A nanobody against the ubiquitin-like protein ATG12

The surface covered by the nanobody in this study lay where a helix of the target ran beside its β-strands, with loops at the margins and a mixture of nonpolar and charged side chains. The target was the ubiquitin-like protein ATG12 from Neocallimastigaceae, possibly a single domain of it, and the binder was a VHH of 122 residues.

Target sequence: MSEKIIVRFRAVGDAPLLKSPVFKVDGNKEFSTLINGLKIKLKQCSNLHFYINNSFSPSPDEIINNLYKCFGSGGELQVNYANMPAYG

Starting nanobody: DVQLVESGGGSVQAGGSLRLSCAASGRTVDLQTMAWFRQAPGKEREFVVAINLIDGDTSYADSVKGRFTISVDNAKDTVYLQMNSLKPEDTAVYYCAADTPYNSGSEEYRYWGLGTQVTVSS

The predicted pose of the binder on its target:
Amino acid sequence: MSEKIIVRFRAVGDAPLLKSPVFKVDGNKEFSTLINGLKIKLKQCSNLHFYINNSFSPSPDEIINNLYKCFGSGGELQVNYANMPAYG
Amino acid sequence: DVQLVESGGGSVQAGGSLRLSCAASGRTVDLQTMAWFRQAPGKEREFVVAINLIDGDTSYADSVKGRFTISVDNAKDTVYLQMNSLKPEDTAVYYCAADTPYNSGSEEYRYWGLGTQVTVSS
Repeated sequence: MSEKIIVRFRAVGDAPLLKSPVFKVDGNKEFSTLINGLKIKLKQCSNLHFYINNSFSPSPDEIINNLYKCFGSGGELQVNYANMPAYG
Repeated sequence: DVQLVESGGGSVQAGGSLRLSCAASGRTVDLQTMAWFRQAPGKEREFVVAINLIDGDTSYADSVKGRFTISVDNAKDTVYLQMNSLKPEDTAVYYCAADTPYNSGSEEYRYWGLGTQVTVSS
């Protein structure tokens, strides 16, 4: 088993779409590494908000492996992103 | 689609340095990995280095560890290969590749550049 985690990004609302939304990422990296990488690739420095399930926004320094242990399903960690803060 | 254009190749004496560039253009937002491969005359193409464009993780072939360094400018969709302490056995055409999980020795990458020649004289 490699240390890579499969992360599936899901655009919510009018957020920019990805044709290839599934990424293999190093599970030892922080969540901030992942979201900053995606913001740069989308060429959006704007108000993208990242959350898991309904509205859980991980701390930027949370380790991706820990998020996978807590929230992973079907071999993947799904991370939603939207232009605005998560829904209340 | 994505186009890759290498540059920076040339001739140098052993012990010297070169810096290669690979500029990606087109629909680059979906690219996950970029890599360098090389092929010397009469030899099979070999993996040199790859970088994951999302998490920044790198993987180097053993033959270049400590001498070559990959870096990326995500704003320009360009990767660089700094090659130091060059040896005659580094002489090859260097190819940029993109769009597959990076892995050593694999030619599974979807997009390939045309290559840039690097010649190292003894």

Residues were numbered sequentially along each chain, without an antibody numbering scheme. Every structure and outcome was a computed prediction of the interface, and none came from a laboratory measurement. Each mutant was made from, and compared with, the best design at that point, called the template. The first template was the starting nanobody, which had no reliably modelled position on the target.

1. The replacements L31→E in CDR1 and P101→F and Y102→E in CDR3 were together predicted to destabilize the complex. They added negative charge to both loops and exchanged a rigid proline for an aromatic side chain. Neither template nor mutant could be placed with confidence, so no particular contact accounted for the decline. The starting nanobody remained the template.

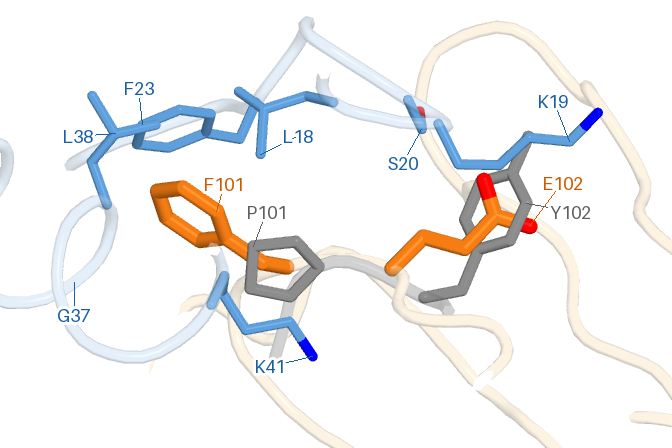
P101→F and Y102→E with target K19, F23 and K41, the designs superimposed; in the close-ups, old side chains are gray, new ones orange and target residues blue. In every panel, a dashed line is a polar contact in that particular model; the text follows the consensus of the predictions, so the two can differ.

2. With Q32→N in CDR1, predicted binding was essentially unchanged. The glutamine had no dependable contacts, whereas the asparagine, shorter by a methylene, lay against target F23 and hydrogen-bonded to the backbone of target K24. An amide is well suited to pairing with the exposed backbone of a strand, but this brought no net gain, and the replacement was not kept.

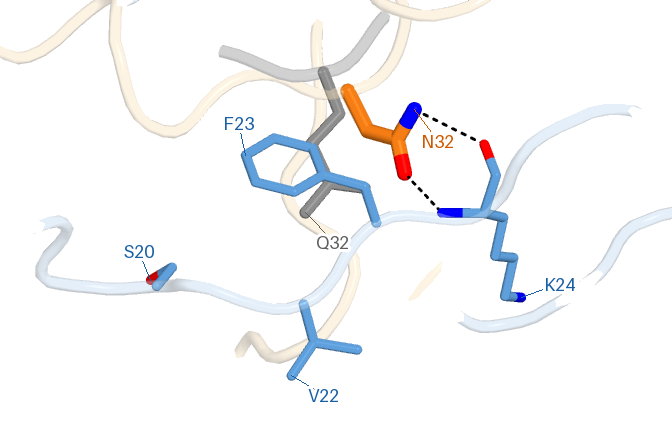
Q32→N with target V22, F23 and K24.

3. V29→A, also in CDR1, reduced predicted binding. The replacement trimmed a branched nonpolar side chain to a methyl group. The binder's position was uncertain with either residue, leaving the cause unknown, and the template kept its valine.

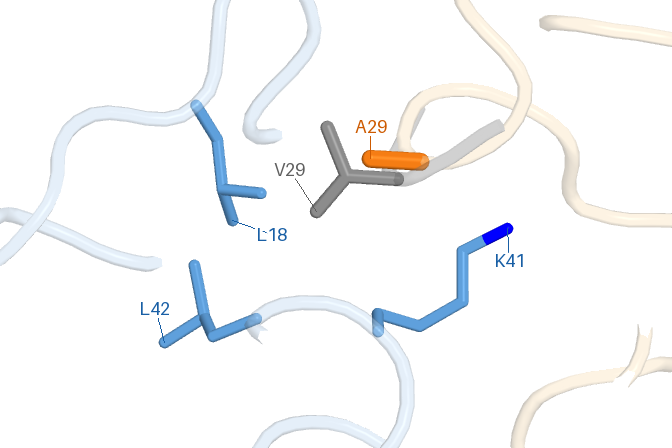
V29→A with target L18, K41 and L42.

4. In CDR2, L53→W was predicted to destabilize the complex. Tryptophan offers a broad surface for packing but needs considerable room. Without a trustworthy model of either complex, there was no telling whether room was lacking, and leucine stayed.

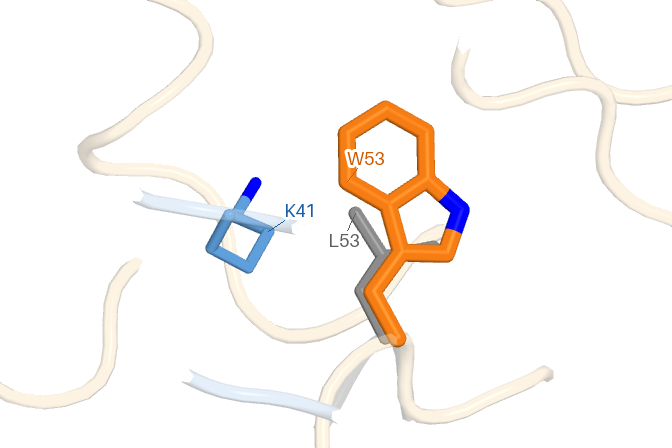
L53→W with target K41.

5. When CDR1 carried L31→F, predicted binding was reduced. The position stayed hydrophobic while gaining a flat, rigid ring. No well-defined interface emerged to explain the result, and the mutant was set aside.

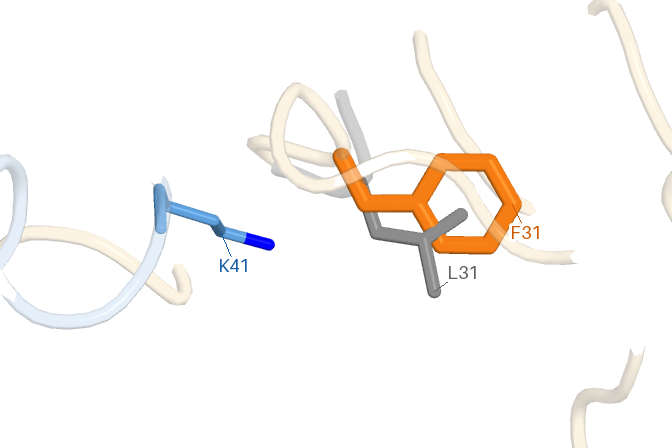
L31→F with target K41.

6. The combination of R27→Y in CDR1 with I54→Y and D57→I in CDR2 was predicted to destabilize the complex. It removed a charge of each sign and added aromatic and aliphatic surface. The extra hydrophobicity did not settle the nanobody on the target, and the template stood.

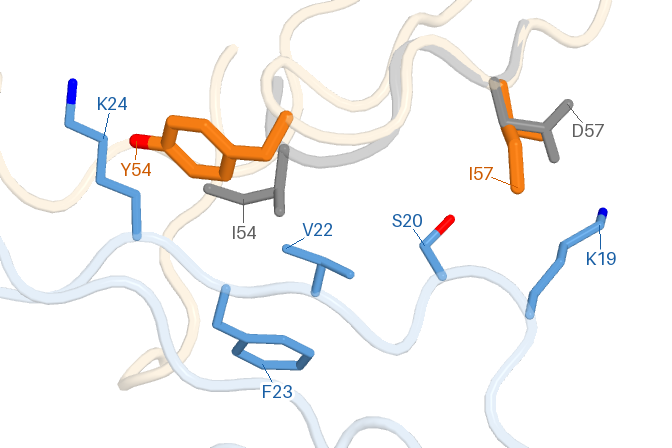
I54→Y and D57→I with target V22, F23 and K24, the designs superimposed.

7. T28→I in CDR1, with L53→V and D55→Y in CDR2, reduced predicted binding. A hydroxyl and a carboxylate gave way to larger, less polar groups, while position 53 became smaller. The orientation of the binder remained unresolved, and none of these replacements was retained.

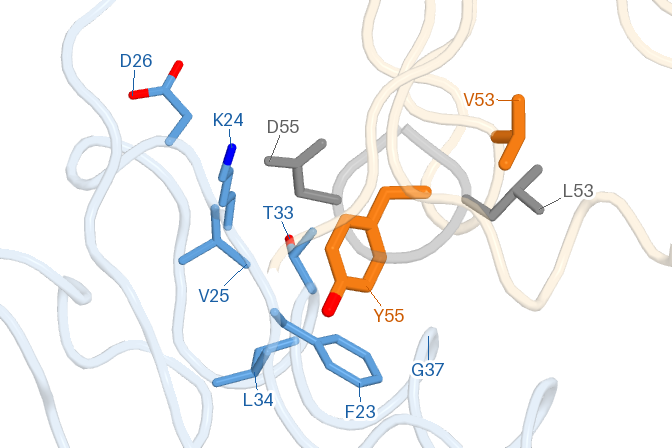
D55→Y and L53→V with target V25, D26 and L34.

8. The same positions received T28→G, L53→D and D55→H, and this mutant was predicted to destabilize the complex. It loosened the CDR1 backbone and, in effect, moved the CDR2 carboxylate from position 55 to 53. No reliable contacts were available to apportion the loss, and the template was unchanged.

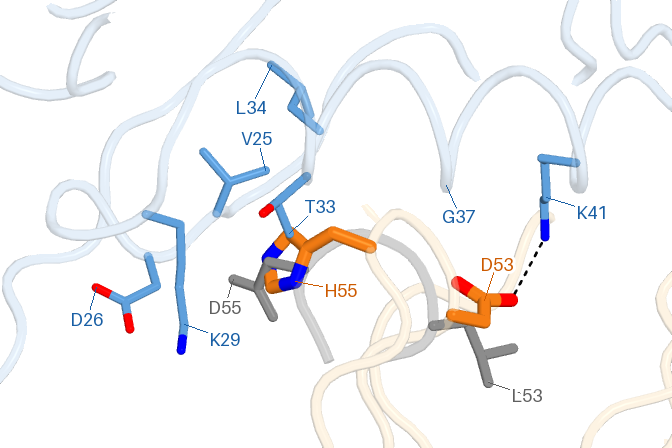
D55→H and L53→D with target D26, K29 and K41.

9. With R27→N in CDR1 and N52→Y and G56→P in CDR2, predicted binding was reduced. Proline cannot adopt many of the backbone angles open to glycine, so the shape of CDR2 may have been disturbed. The complex was too uncertain to confirm this or to exclude the other replacements, and the mutant was dropped.

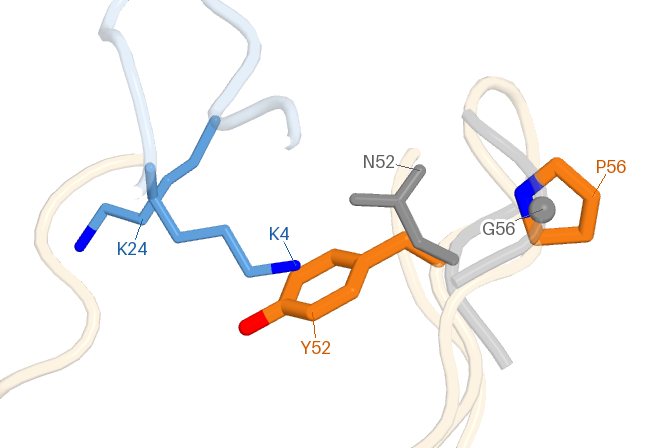
N52→Y and G56→P with target K4 and K24.

10. D55→W, G56→Q and D57→K, consecutive replacements in CDR2, were predicted to destabilize the complex. They stripped this stretch of both aspartates and made it positive, which may have been unfavorable toward a lysine-rich target. No credible binding mode was found to support that inference, and the original loop stayed.

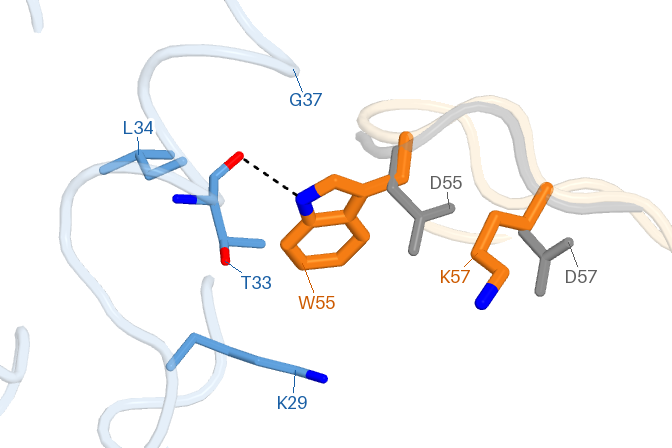
D55→W and D57→K with target K29, T33 and L34, the designs superimposed.

11. L31→N in CDR1, joined by D55→Y and D57→T in CDR2, reduced predicted binding. The same aspartates were lost, this time to neutral residues, while CDR1 became more polar. The interface was still undefined, so the effects could not be separated, and nothing was carried forward.

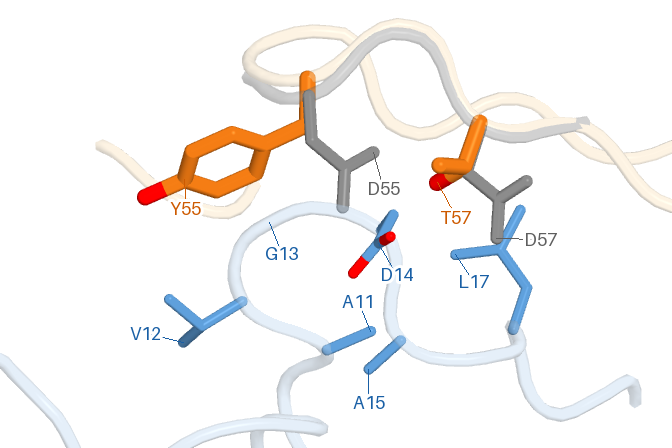
D55→Y and D57→T with target V12, D14 and L17, the designs superimposed.

12. A mutant bearing D30→G in CDR1 and D55→T and G56→Q in CDR2 was predicted to destabilize the complex. Each loop lost a negative charge, and glycine's flexibility passed from CDR2 to CDR1. The model gave no firm placement from which to read a cause, and the template was retained.

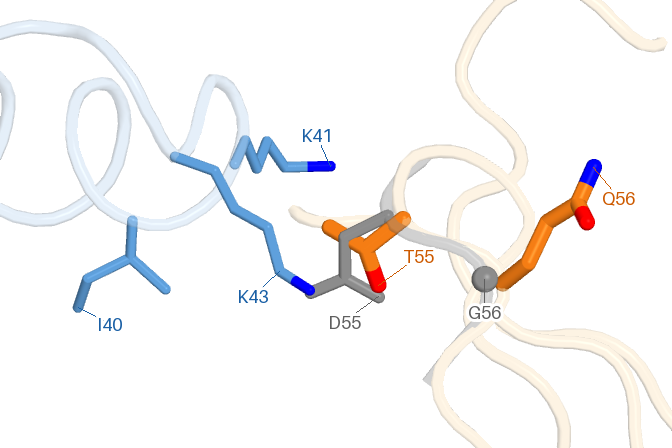
D55→T and G56→Q with target I40, K41 and K43, the designs superimposed.

13. For I54→F in CDR2, predicted binding was reduced. Both side chains are hydrophobic, so the rigidity or width of the ring may have mattered, although neither complex was defined well enough to show a clash. Isoleucine remained.

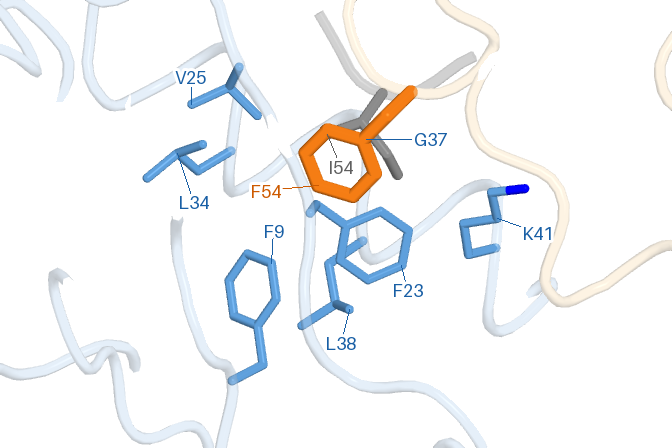
I54→F with target F9, F23, V25 and L38.

14. V29→A and Q32→N in CDR1, combined with P101→G in CDR3, were predicted to stabilize the complex greatly. Where the template had no settled interface, binder A29 now rested against target K41 and hydrogen-bonded to it through its own backbone. Binder N32 met target F23 and the backbone of K24, and binder G101 formed a main-chain hydrogen bond with the backbone of target V22. Small residues may have let both loops approach closely enough for such bonds. Alone, V29→A had been unfavorable and Q32→N neutral, but P101→G was never tested singly, so the gain belonged to the combination. This mutant became the template.

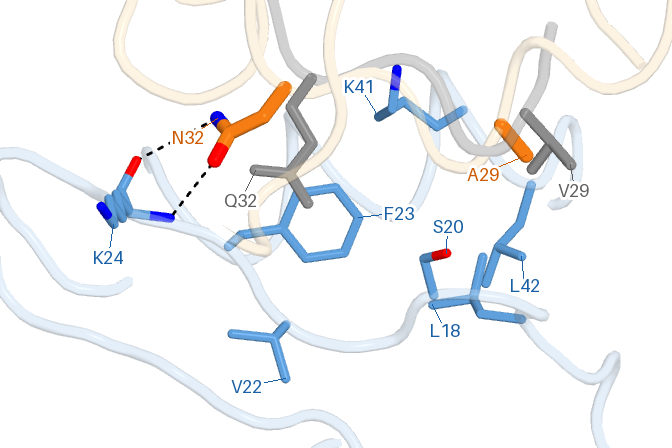
Q32→N and V29→A with target F23, K24 and K41.

15. I54→L in CDR2 improved predicted binding. The isoleucine had touched target F23, V25, L34 and K41, between the strands and the helix. Leucine kept F23, V25 and K41, gave up L34, and reached F9 and G37. Because it has the same volume but branches farther from the backbone, it probably fitted this hydrophobic groove better. Elsewhere, framework N74 gained a backbone hydrogen bond to target K43, while binder T28 lost one to K41. The mutant was adopted as the template.

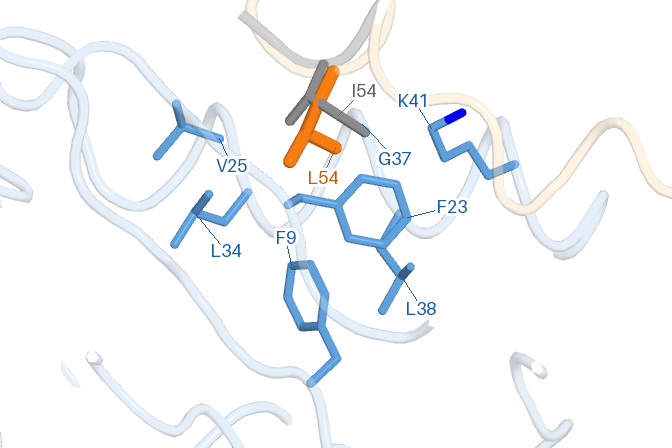
I54→L with target F9, F23, V25, G37 and K41.

16. A29→G in CDR1, with L54→N and D55→P in CDR2, was predicted to destabilize the complex severely, and the binder no longer held a dependable position. In the template, A29 had engaged target K41 and L54 had occupied the groove. Binder D55 had formed a salt bridge with target K4, packed against V25, D26 and K29, and hydrogen-bonded to the D26 backbone. A polar amide in a nonpolar site and the loss of the carboxylate were both plausible causes, though neither was isolated. The template was kept.

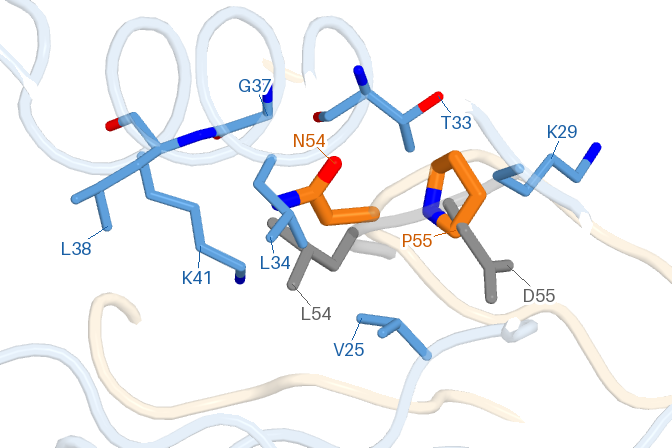
L54→N and D55→P with target V25, K29 and L38, the designs superimposed.

17. With N32→W in CDR1, predicted binding was sharply reduced. The asparagine had nestled against target F23 while bonding to the K24 backbone, and with tryptophan the whole arrangement became uncertain. The indole was probably too large for a position so close to the strand, and it could not reproduce the amide's bonding geometry. N32 stayed.

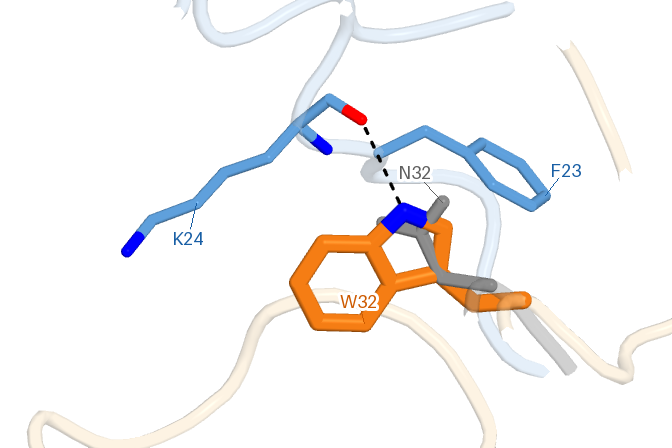
N32→W with target F23 and K24.

18. T28→V in CDR1, L54→Y in CDR2 and G101→P in CDR3 were predicted to destabilize the complex greatly. Binder T28 had only grazed target K41, and valine made no lasting contact. Y54 kept the leucine's partners and added packing and hydrogen bonds to the backbone at target L34 and L38. P101 exchanged the glycine's bond to target V22 for packing against V22 and F23 and a backbone hydrogen bond to K24. The binder also shifted: its A29 backbone bond moved from target K41 to S20, R27 left the like-charged K19, N32 leaned on K24, and D55 reached T33. The added contacts did not explain the decline, although the bulky tyrosine may have forced a poorer overall fit. The template was unchanged.

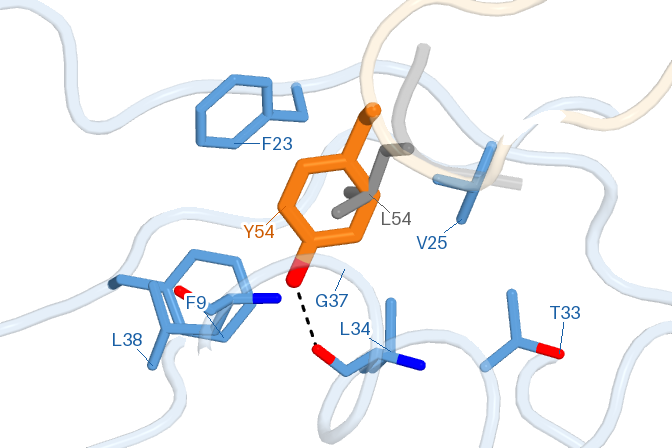
L54→Y with target F23, L34 and L38.

19. L54→M in CDR2, together with T100→R and G101→A in CDR3, improved predicted binding. Methionine retained all the leucine's partners and extended to target L38, as suits a long, flexible nonpolar chain. Binder T100 had touched target S20, whereas arginine found no stable partner. A101 gave up the glycine's bond to target V22, packing instead against V22 and F23 and bonding through its backbone to K24. Proline had made those same contacts in mutant 18, so they alone did not ensure a gain. Binder D30 also lost its packing and hydrogen bond with target K19, and D77 its salt bridge with K43. Fuller occupation of the groove may have outweighed these losses, but no replacement could be credited separately. This mutant became the template.

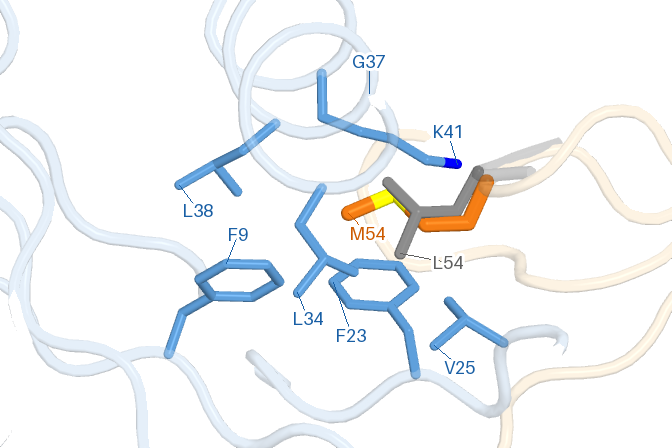
L54→M with target F9, F23, V25 and L38.

Mutant 19 was the best design overall, with a confidently modelled interface and predicted binding far better than at the start. It carried V29→A, Q32→N, I54→M, T100→R and P101→A.

Final nanobody: DVQLVESGGGSVQAGGSLRLSCAASGRTADLNTMAWFRQAPGKEREFVVAINLMDGDTSYADSVKGRFTISVDNAKDTVYLQMNSLKPEDTAVYYCAADRAYNSGSEEYRYWGLGTQVTVSS

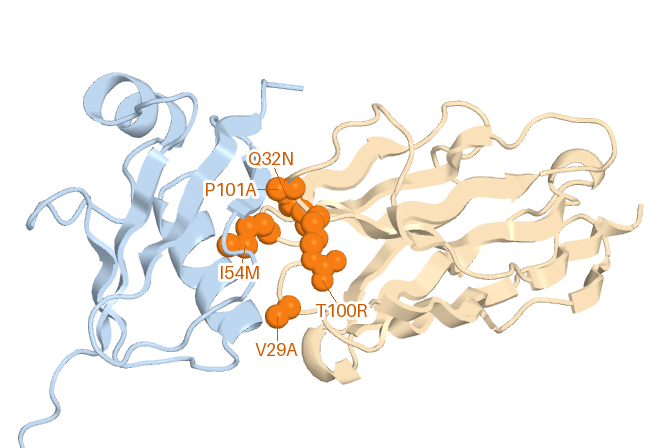
The whole final complex, with the target in pale blue, the binder in pale orange and the side chains that differ from the start as orange spheres.

The predictions favored a nonpolar, aliphatic side chain at binder position 54, leucine or methionine, in the groove formed by target F9, F23, V25, G37, L38 and K41. Beside it, they favored compact residues along the target strand from V22 to K24: asparagine at 32 and glycine or alanine at 101, with binder N52 also bonding to the K24 backbone. Alanine at 29 was favored only in combination, and the backbones of binder A29 and L31 held target K41. At the rim, binder D55 paired with target K4, and D57 with K4 and K29, while D30 bonded to the S20 backbone and framework N74 touched I40. Like charges persisted between binder R27 and target K19 and between binder D57 and target D26, and R100 had no evident role.

The predictions argued against tryptophan at 32, against aromatic residues or asparagine at 54, and against giving up the CDR2 aspartates, although much of that evidence came from combined replacements or poorly defined complexes. On the whole, they favored a well-fitted hydrophobic anchor, close backbone hydrogen bonds and acidic partners for the target's lysines over added bulk.